The target is the LexA repressor of Lacticaseibacillus casei: MPTQASQKRWKQILQSIYDAIEDHGYPPTVREIGKSVGLSSSSTVAAYLEKLLAAGLIAKDPAKPRTLEVTSAGRDFIGVQDHGIPIVGTVAAGVPITAIENIDDYFPVPDDLPYAADELFMLRVQGNSMIKIGILDGDQIIVKKQNDAENGQIVVAMTEEDEATVKRFYKEKNGIRLHPENDSMDDMFFPDVTILGIVVSLYRPALV

The starting binder is a 77-residue minibinder: MNKAWLLVVRLRLTVADIREQIRQLEERGEPGAPARIAELRRQLAVTRRQAREALARLRRLQRELADYRTGRHHHHQ

Predicted complex (target, then binder):
């Protein structure tokens, strides 16, 4: 275990690594760490990284070059709390992006859902496009982040009109069919869509 | 990456919400609707620009991650 003075430096460096992975999916360089924590010597930062690795607070995958992760022990060391599944909602028009990046609301991951919280997001359903399968206005759906879908899956998809929609996904001969589960609504057809995730569960916060 | 992904979702949900509000006002045709629709169209234009920028940022991050994993991406020292 490091001394209390060393623990402060270890936490600063580990926090920098954690934040970078959260922001863009890969760790910072030695130089970026040094700049972040006020260390000008790359060799000093590299020495700290070896200590963190030896202490089990970060890990490398020996089968995959250039992979570095903060371990469960590393997250505990810097006090990262598991907030659960982020609940996303609409934002006020015209607000700068930097003012709206943070998520304030979270939902606990259900014990029997086979995904980690960082694979998921949750959103409130607006409208009646999926009522035929029992998804009602005001329900909250749990969505697994992914870029693809199989036929029949319920997706959160972006359309060419810059909006997101919740529909059944079908890949067809010359494009994508997005199918509402509502007999009074028509299918939508696009040459392509961008998938933001697939719906894996539903939570109804209150019966009406 | 997670923040960038969620921002894309939030802005796209907001675009959909504004478009739905416009559709409802057009269907009802009440007095004052044209002025409210004009305001919503201004908001829609701003939000669509933000949504496209957020998606572009997410795609840049995804390309950087892919390059990192293959060893092609060399970070600034």
């Amino acid at each position: 275990m490091p001394t209390q003075a060393s623990q402060k430096r270890w936490k600063q460096i580990l926090q920098s690594i954690y934040d970078a992975i959260e922001d863009h999916g890969y760790p910072p360089t030695v130089r970026e760490i040094g700049k972040s924590v006020g260390l000008s010597s790359s060799s000093t930062v590299a020495a700290y990284l070896e200590k963190l690795l030896a202490a089990g607070l970060i890990a490398k995958d020996p089968a995959k070059p250039r992979t570095l992760e903060v371990t469960s022990a590393g997250r505990d060391f810097i006090g990262v709390q598991d907030h659960g599944i982020p609940i996303v909602g609409t934002v006020a028009a015209g607000v700068p992006i930097t003012a709206i990046e943070n998520i304030d609301d979270y939902f606990p991951v259900p014990d029997d859902l086979p995904y980690a919280a960082d694979e998921l997001f949750m959103l409130r359903v607006q409208g009646n496009s999926m009522i035929k399968i029992g998804i009602l206005d005001g329900d909250q759906i749990i969505v697994k982040k992914q870029n693809d879908a199989e036929n029949g899956q319920i997706v959160v998809a972006m359309t060419e009109e810059d909006e997101a929609t919740v529909k059944r996904f079908y890949k067809e001969k010359n494009g994508i069919r997005l199918h509402p589960e509502n007999d009074s609504m028509d299918d939508m057809f696009f040459p392509d869509v961008t998938i933001l995730g697939i719906v894996v569960s539903l939570y109804r916060p209150a019966l009406v | 990456m997670n923040k960038a992904w969620l921002l894309v979702v939030r802005l796209r949900l907001t675009v959909a919400d504004i478009r739905e509000q416009i559709r409802q006002l057009e269907e009802r045709g009440e007095p004052g609707a044209p002025a409210r629709i004009a305001e919503l169209r201004r908001q829609l234009a701003v939000t669509r620009r933000q949504a496209r920028e957020a998606l572009a940022r997410l795609r840049r991050l995804q390309r950087e991650l892919a390059d990192y994993r293959t060893g092609r991406h060399h970070h600034h020292q």

The binder's first helix lies across a largely hydrophobic target surface that includes Pro86, Val88, Ile103, Phe121 and Leu196, bordered by acidic Glu161, Asp162 and Glu163. Its second helix runs past target Ile97 toward Tyr26 and Pro27. All structures and binding outcomes here are computed, and none were measured.

Each step is compared with the parent sequence, the best design up to that point. Mutations are always in the binder, and the residues they contact are the target's.

## Step 1

In Leu6Trp + Arg59Asn + His75Ile, Leu6 starts against target Pro86, Val88, Ile103 and Phe121, Arg59 hydrogen-bonds to Thr194, and His75 touches Tyr26 and Thr29. Predicted binding drops, and the variant is discarded.

Trp6 keeps leucine's partners and reaches Lys145, but binder Asn2 loses its hydrogen bond to that lysine. Asn59 and Ile75 make no stable contact. The bulky indole may disturb its surroundings, though its effect is not isolated.

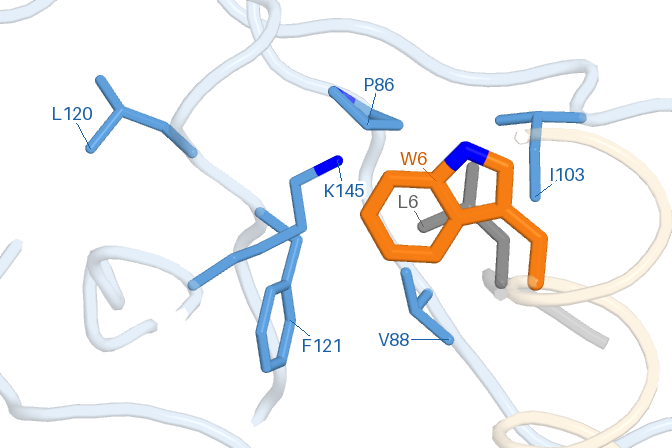
Leu6Trp near target Pro86, Val88, Ile103, Phe121 and Lys145, with the old side chain gray, the new one orange and target residues blue. Dashes in these pictures mark polar contacts in a single prediction; the text follows the consensus of the predictions, so the two can differ.

## Step 2

Met1Val + Lys3Tyr + Tyr68Arg alters both ends of the interface. Met1 shares backbone hydrogen bonds with target Glu22 and Asp23, and Lys3 grazes Glu101 and Asn102. Tyr68 rests on Tyr26, Pro27 and Arg66, also hydrogen-bonding to Arg66. The combination is predicted to disfavor binding and is dropped.

Val1 loses the backbone bonds, and Tyr3 only brushes Glu22. Arg68 keeps Tyr26, bonds to the Pro27 backbone and pairs with Glu32, which apparently does not offset the losses.

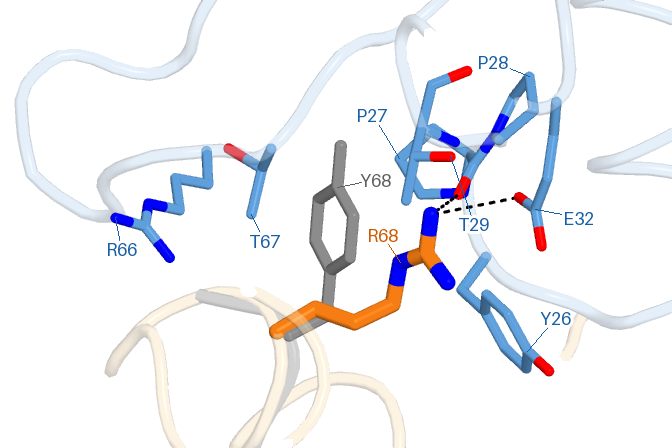
Tyr68Arg near target Tyr26, Pro27, Glu32 and Arg66.

## Step 3

Arg59Leu + His76Ser + Gln77Tyr replaces the partner of target Thr194 and tail residues that skim Arg31. In the model, this binder sticks about as tightly as before, so the parent sequence stays.

Leu59 and Ser76 have no lasting contacts, and Tyr77 makes only glancing ones. The bond to Thr194 therefore seems dispensable.

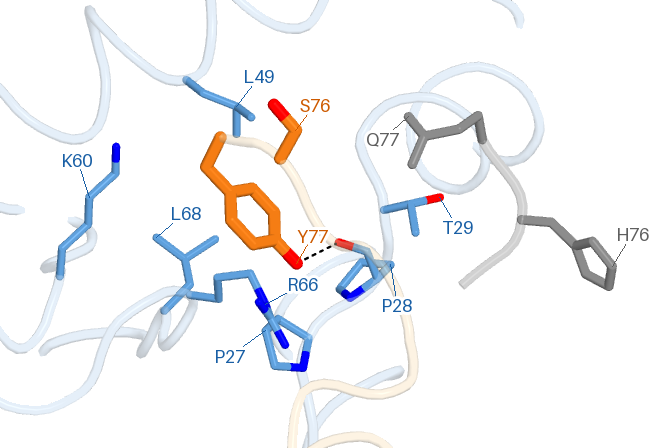
Gln77Tyr and His76Ser near target Thr29 and Arg66, with the old binder laid onto the new pose.

## Step 4

Before Gln50Phe + Arg52Lys + Tyr68Asp, Gln50 touches target Ile97 and bonds to the Val95 backbone, Arg52 forms a salt bridge with Asp162, and Tyr68 lies on Tyr26, Pro27 and Arg66. We would expect weaker binding than the parent's, and the variant is not kept.

Phe50 retains Ile97, but its side chain cannot donate a hydrogen bond. Lys52 hardly reaches Asp162, and Asp68 disengages. Any of these losses could contribute.

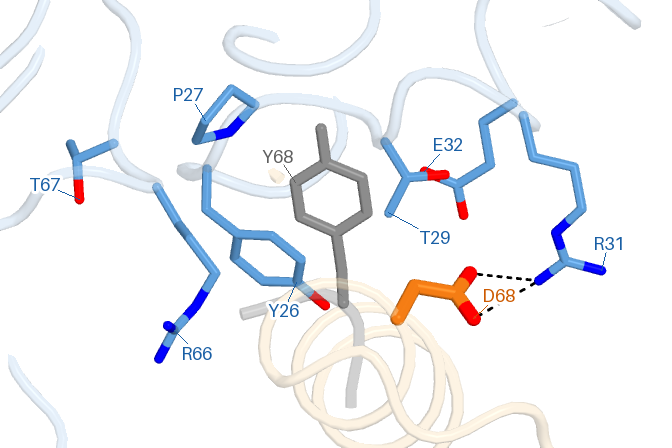
Tyr68Asp near target Tyr26, Pro27 and Arg66.

## Step 5

Arg48His + Leu65Asn + Gln77Tyr changes a salt bridge to target Asp162, a contact with Gly25 and Tyr26, and a light touch on Arg31, respectively. The model estimates little change in binding, and the parent stands.

His48 nearly loses Asp162, while Asn65 bonds to the Gly25 backbone. Tyr77 settles on Pro27, Pro28 and Leu68 with added hydrogen bonds. Gains and losses may cancel.

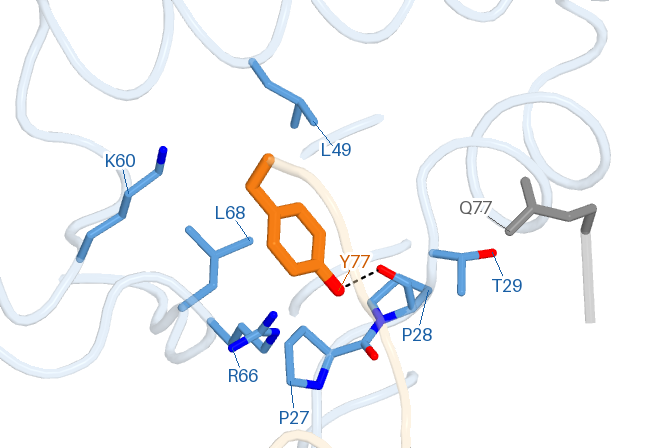
Gln77Tyr near target Pro27, Pro28, Lys60 and Leu68, with the old binder laid onto the new pose.

## Step 6

Leu6Ala + Leu13Arg replaces the leucine beside target Val88 and Phe121 and the one against Leu123. Predicted binding falls sharply, and the pair is rejected.

No reliable complex emerges, so new contacts cannot be read. Alanine plausibly leaves a cavity, while arginine brings charge to a nonpolar contact.

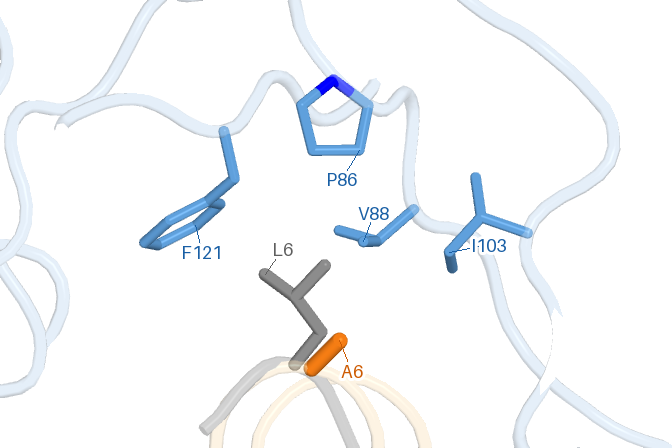
Leu6Ala near target Pro86, Val88, Ile103 and Phe121, with the variant laid onto the earlier design's pose.

## Step 7

In Arg10Leu + His76Arg, the original Arg10 packs against target Val88, Val91 and Ile103 and bonds to the backbones of Ile100 and Asn102. His76 grazes Thr29 and Arg31. The pair disfavors binding in the prediction and is set aside.

Leu10 fits against Val88 through Val91 and Ile100, but loses the hydrogen bonds. Arg76 has no stable partner. Since His76 contributes little contact, the likelier cost is at position 10, where arginine serves both nonpolar and polar roles.

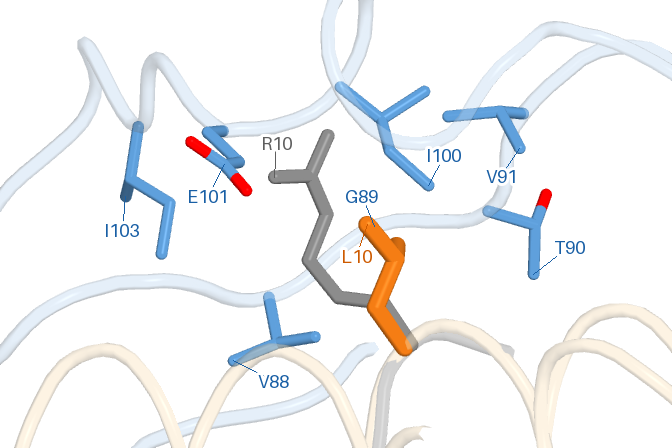
Arg10Leu near target Val88, Val91, Ile100 and Ile103.

## Step 8

Met1Gln + Leu6Gln + Gln50Ile changes residues that contact target Glu22 and Asp23, the patch around Phe121, and Val95 and Ile97, respectively. This binder is predicted to stick far less tightly and is discarded.

Its placement is too uncertain to assign contacts. A polar amide on Leu6's hydrophobic patch is a plausible cause, although the other mutations may contribute.

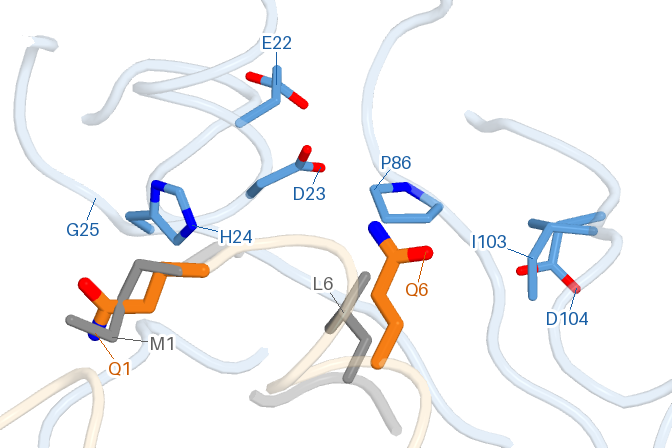
Met1Gln and Leu6Gln with target Glu22, Asp23, Pro86 and Ile103.

## Step 9

Ahead of Asn2Glu + Asp17Asn + Gly71Ala, Asn2 bonds to target Lys145, Asp17 touches Thr90 and bonds to Gln126, and Gly71 skims Arg66. Expected binding is on par with the parent's, which is retained.

Glu2 forms a salt bridge with Lys145 but approaches the like-charged Glu22, possibly offsetting the gain. Asn17 keeps the Gln126 bond, suggesting that charge is unnecessary there. Ala71 makes no stable contact.

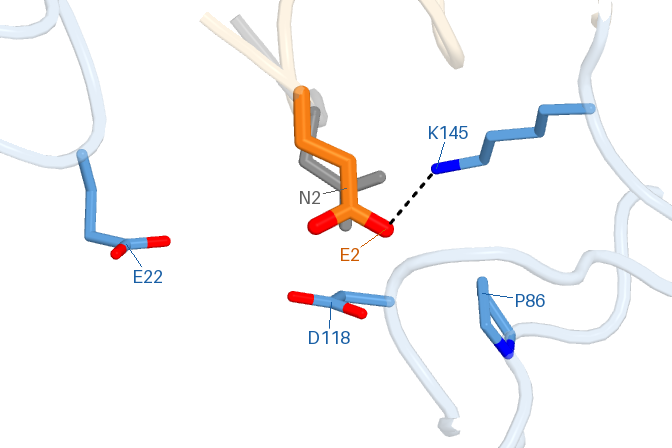
Asn2Glu near target Glu22 and Lys145.

## Step 10

Gln50Ile + Arg59Tyr + Tyr68Asp replaces residues bonded to target Val95, Thr194 and Arg66, respectively. The model estimates greatly diminished binding, and the variant is dropped.

Ile50 keeps only Ile97, and Tyr59 finds no partner. Asp68 pairs with Arg31 but sits near acidic Glu32, and binder Met1 loses its bond to Asp23. As in step 4, losing both the Gln50 hydrogen bond and the Tyr68 ring may matter, but the contacts do not clearly explain the larger decline.

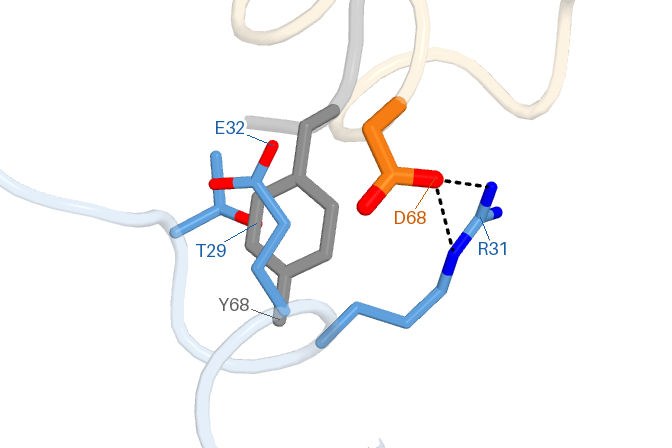
Tyr68Asp near target Thr29, Arg31 and Glu32, with the old binder laid onto the new pose.

## Step 11

Val9Glu + Leu11Phe + Arg12Lys falls within the first helix. Val9 rests on target Phe121 and Leu196, and Leu11 brushes Val91 and Ile100. Arg12 lies along Met158 and Asp162 through Ala164, with a salt bridge to Asp162. Computed binding drops steeply, and the parent remains.

The model cannot place this variant with confidence. Burying a carboxylate at position 9 is the most plausible cause, since the other mutations roughly preserve side-chain character.

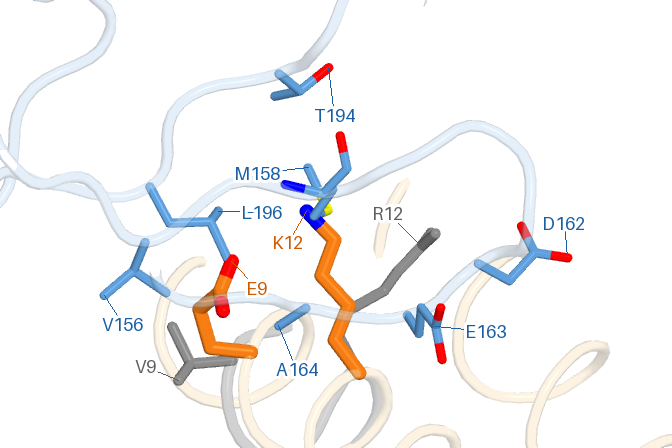
Arg12Lys and Val9Glu near target Met158, Asp162 and Leu196, with the variant laid onto the earlier design's pose.

## Step 12

In Thr14Tyr + Leu61Asn, Thr14 initially contacts target Thr90 and Val91 and bonds to the Val91 backbone, while Leu61 touches His24. The pair is predicted to strongly disfavor binding and is rejected.

Tyr14 lies on Val91 and Ala92 without the hydrogen bond, and Asn61 engages His24 and Tyr26. The binder shifts, and its Met1 and Asn2 lose their hydrogen bonds. Tyrosine may be too large for threonine's place.

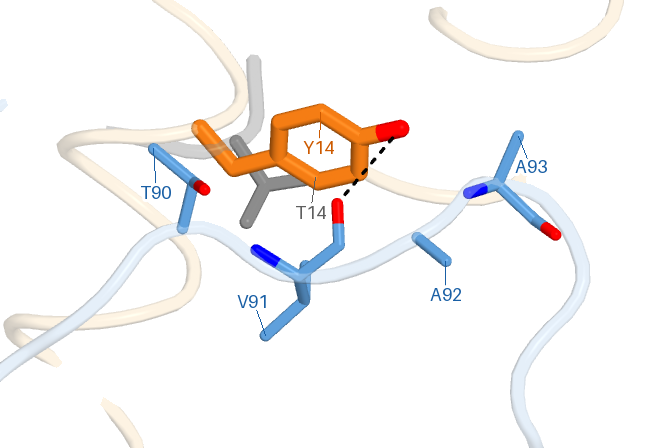
Thr14Tyr near target Thr90, Val91, Ala92 and Ala93.

## Step 13

Arg12Gln + Asp17Glu + Glu64Val changes residues that pair with target Asp162, bond to Gln126 and graze Tyr26, respectively. The modelled binder holds on about as well as before, so nothing is carried forward.

Gln12 loses the salt bridge but keeps Met158, Glu163 and a backbone bond with Ala164. Glu17 still bonds to Gln126, and Val64 packs against Tyr26. Positive charge at position 12 appears optional.

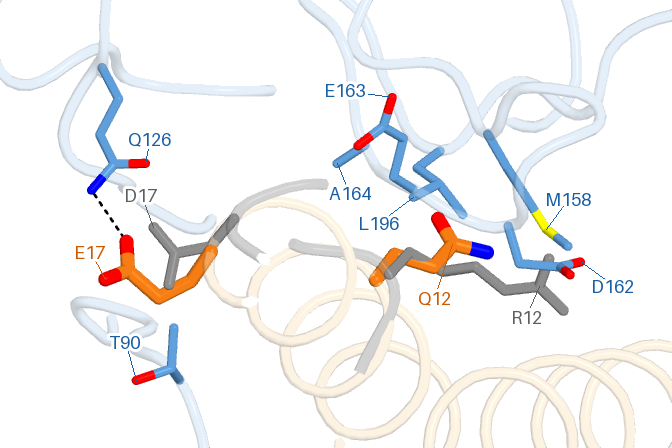
Arg12Gln and Asp17Glu near target Gln126, Met158, Asp162 and Ala164.

## Step 14

Gln43Met + Arg69Tyr replaces a residue touching target Ala93 and one with no stable contact. We would expect stronger binding than the parent's, and this variant becomes the parent sequence.

Met43 stays on Ala93, while Tyr69 gains a contact with Lys64. Methionine may suit the nonpolar alanine better, and an aromatic ring can lie along lysine's aliphatic stem. Neither effect is isolated.

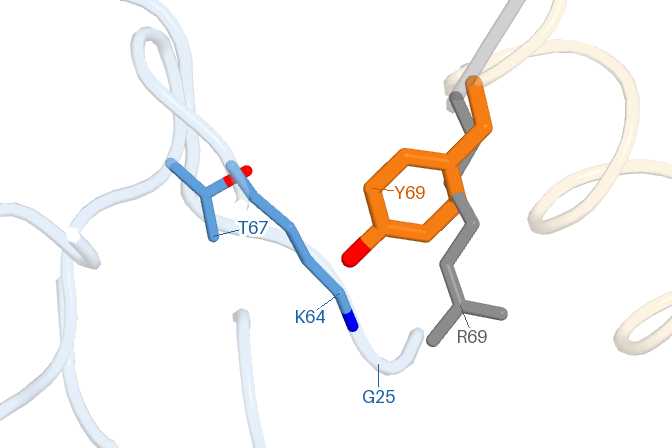
Arg69Tyr near target Gly25, Lys64 and Thr67.

## Step 15

Ala4Val + Arg12Ala + Arg59Gln is made on the new parent. Ala4 has no stable partner, Arg12 contacts target Met158 and Asp162 through Ala164, and Arg59 bonds to Thr194. The model estimates a large boost in binding, and all three mutations are kept.

Ala12 loses Asp162 but retains Met158, Glu163 and the backbone bond with Ala164. Val4 and Gln59 make no lasting contact. Binder Val9 gains Val88, and binder Arg10 gains a bond to the Gly89 backbone. A small residue at position 12 may let the helix seat better, although the contacts do not fully explain the gain or assign it to one mutation.

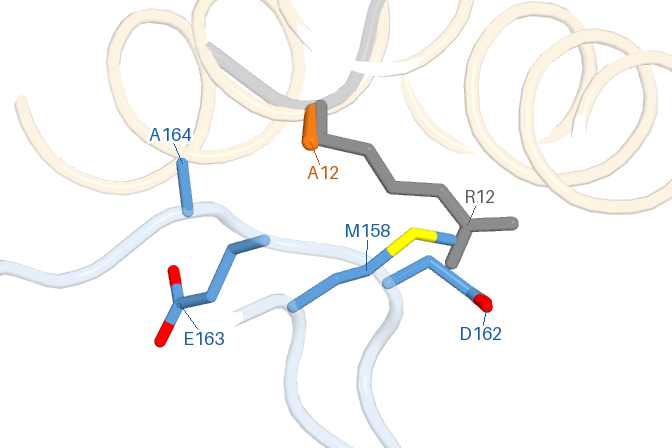
Arg12Ala near target Met158, Asp162, Glu163 and Ala164.

## The resulting design

The best design carries Ala4Val + Arg12Ala + Gln43Met + Arg59Gln + Arg69Tyr. Its modelled interface is confident, and its predicted binding is far stronger than the starting binder's.

Final sequence: MNKVWLLVVRLALTVADIREQIRQLEERGEPGAPARIAELRRMLAVTRRQAREALARLQRLQRELADYYTGRHHHHQ

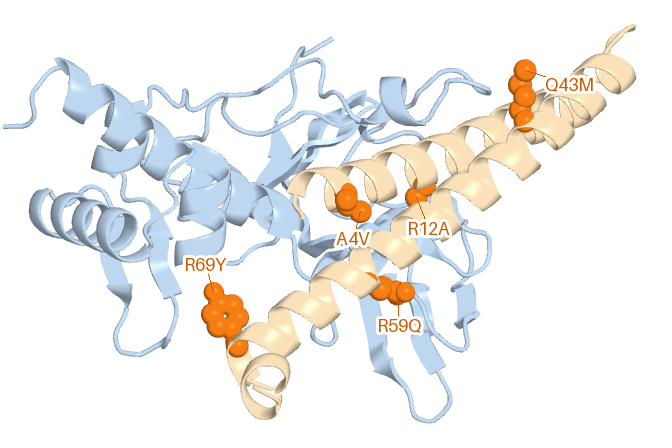
The final complex, with the target pale blue, the binder pale orange and side chains that differ from the start as orange spheres.

The predictions favor a hydrophobic face on the binder's first helix, with Trp5, Leu6, Val9 and Leu13 covering target Val88, Phe121, Leu123 and Leu196. Beside it, they favor Arg10 and compact Thr14 for hydrogen bonds to the target backbone. Alanine suffices at binder position 12, while Arg19, Arg48 and Arg52 meet the target's acidic Glu161 to Glu163 stretch. On the second helix, they favor keeping Gln50 and Tyr68, with Met43 and Tyr69 adding packing. The bond from position 59 to target Thr194 appears unnecessary.

Because mutations are tested in groups, the cautions are inferences. The predictions argue against resizing Leu6, putting polar or charged side chains at binder positions 6, 9 or 13, adding bulk at 14, or trading the Tyr68 ring for a charge.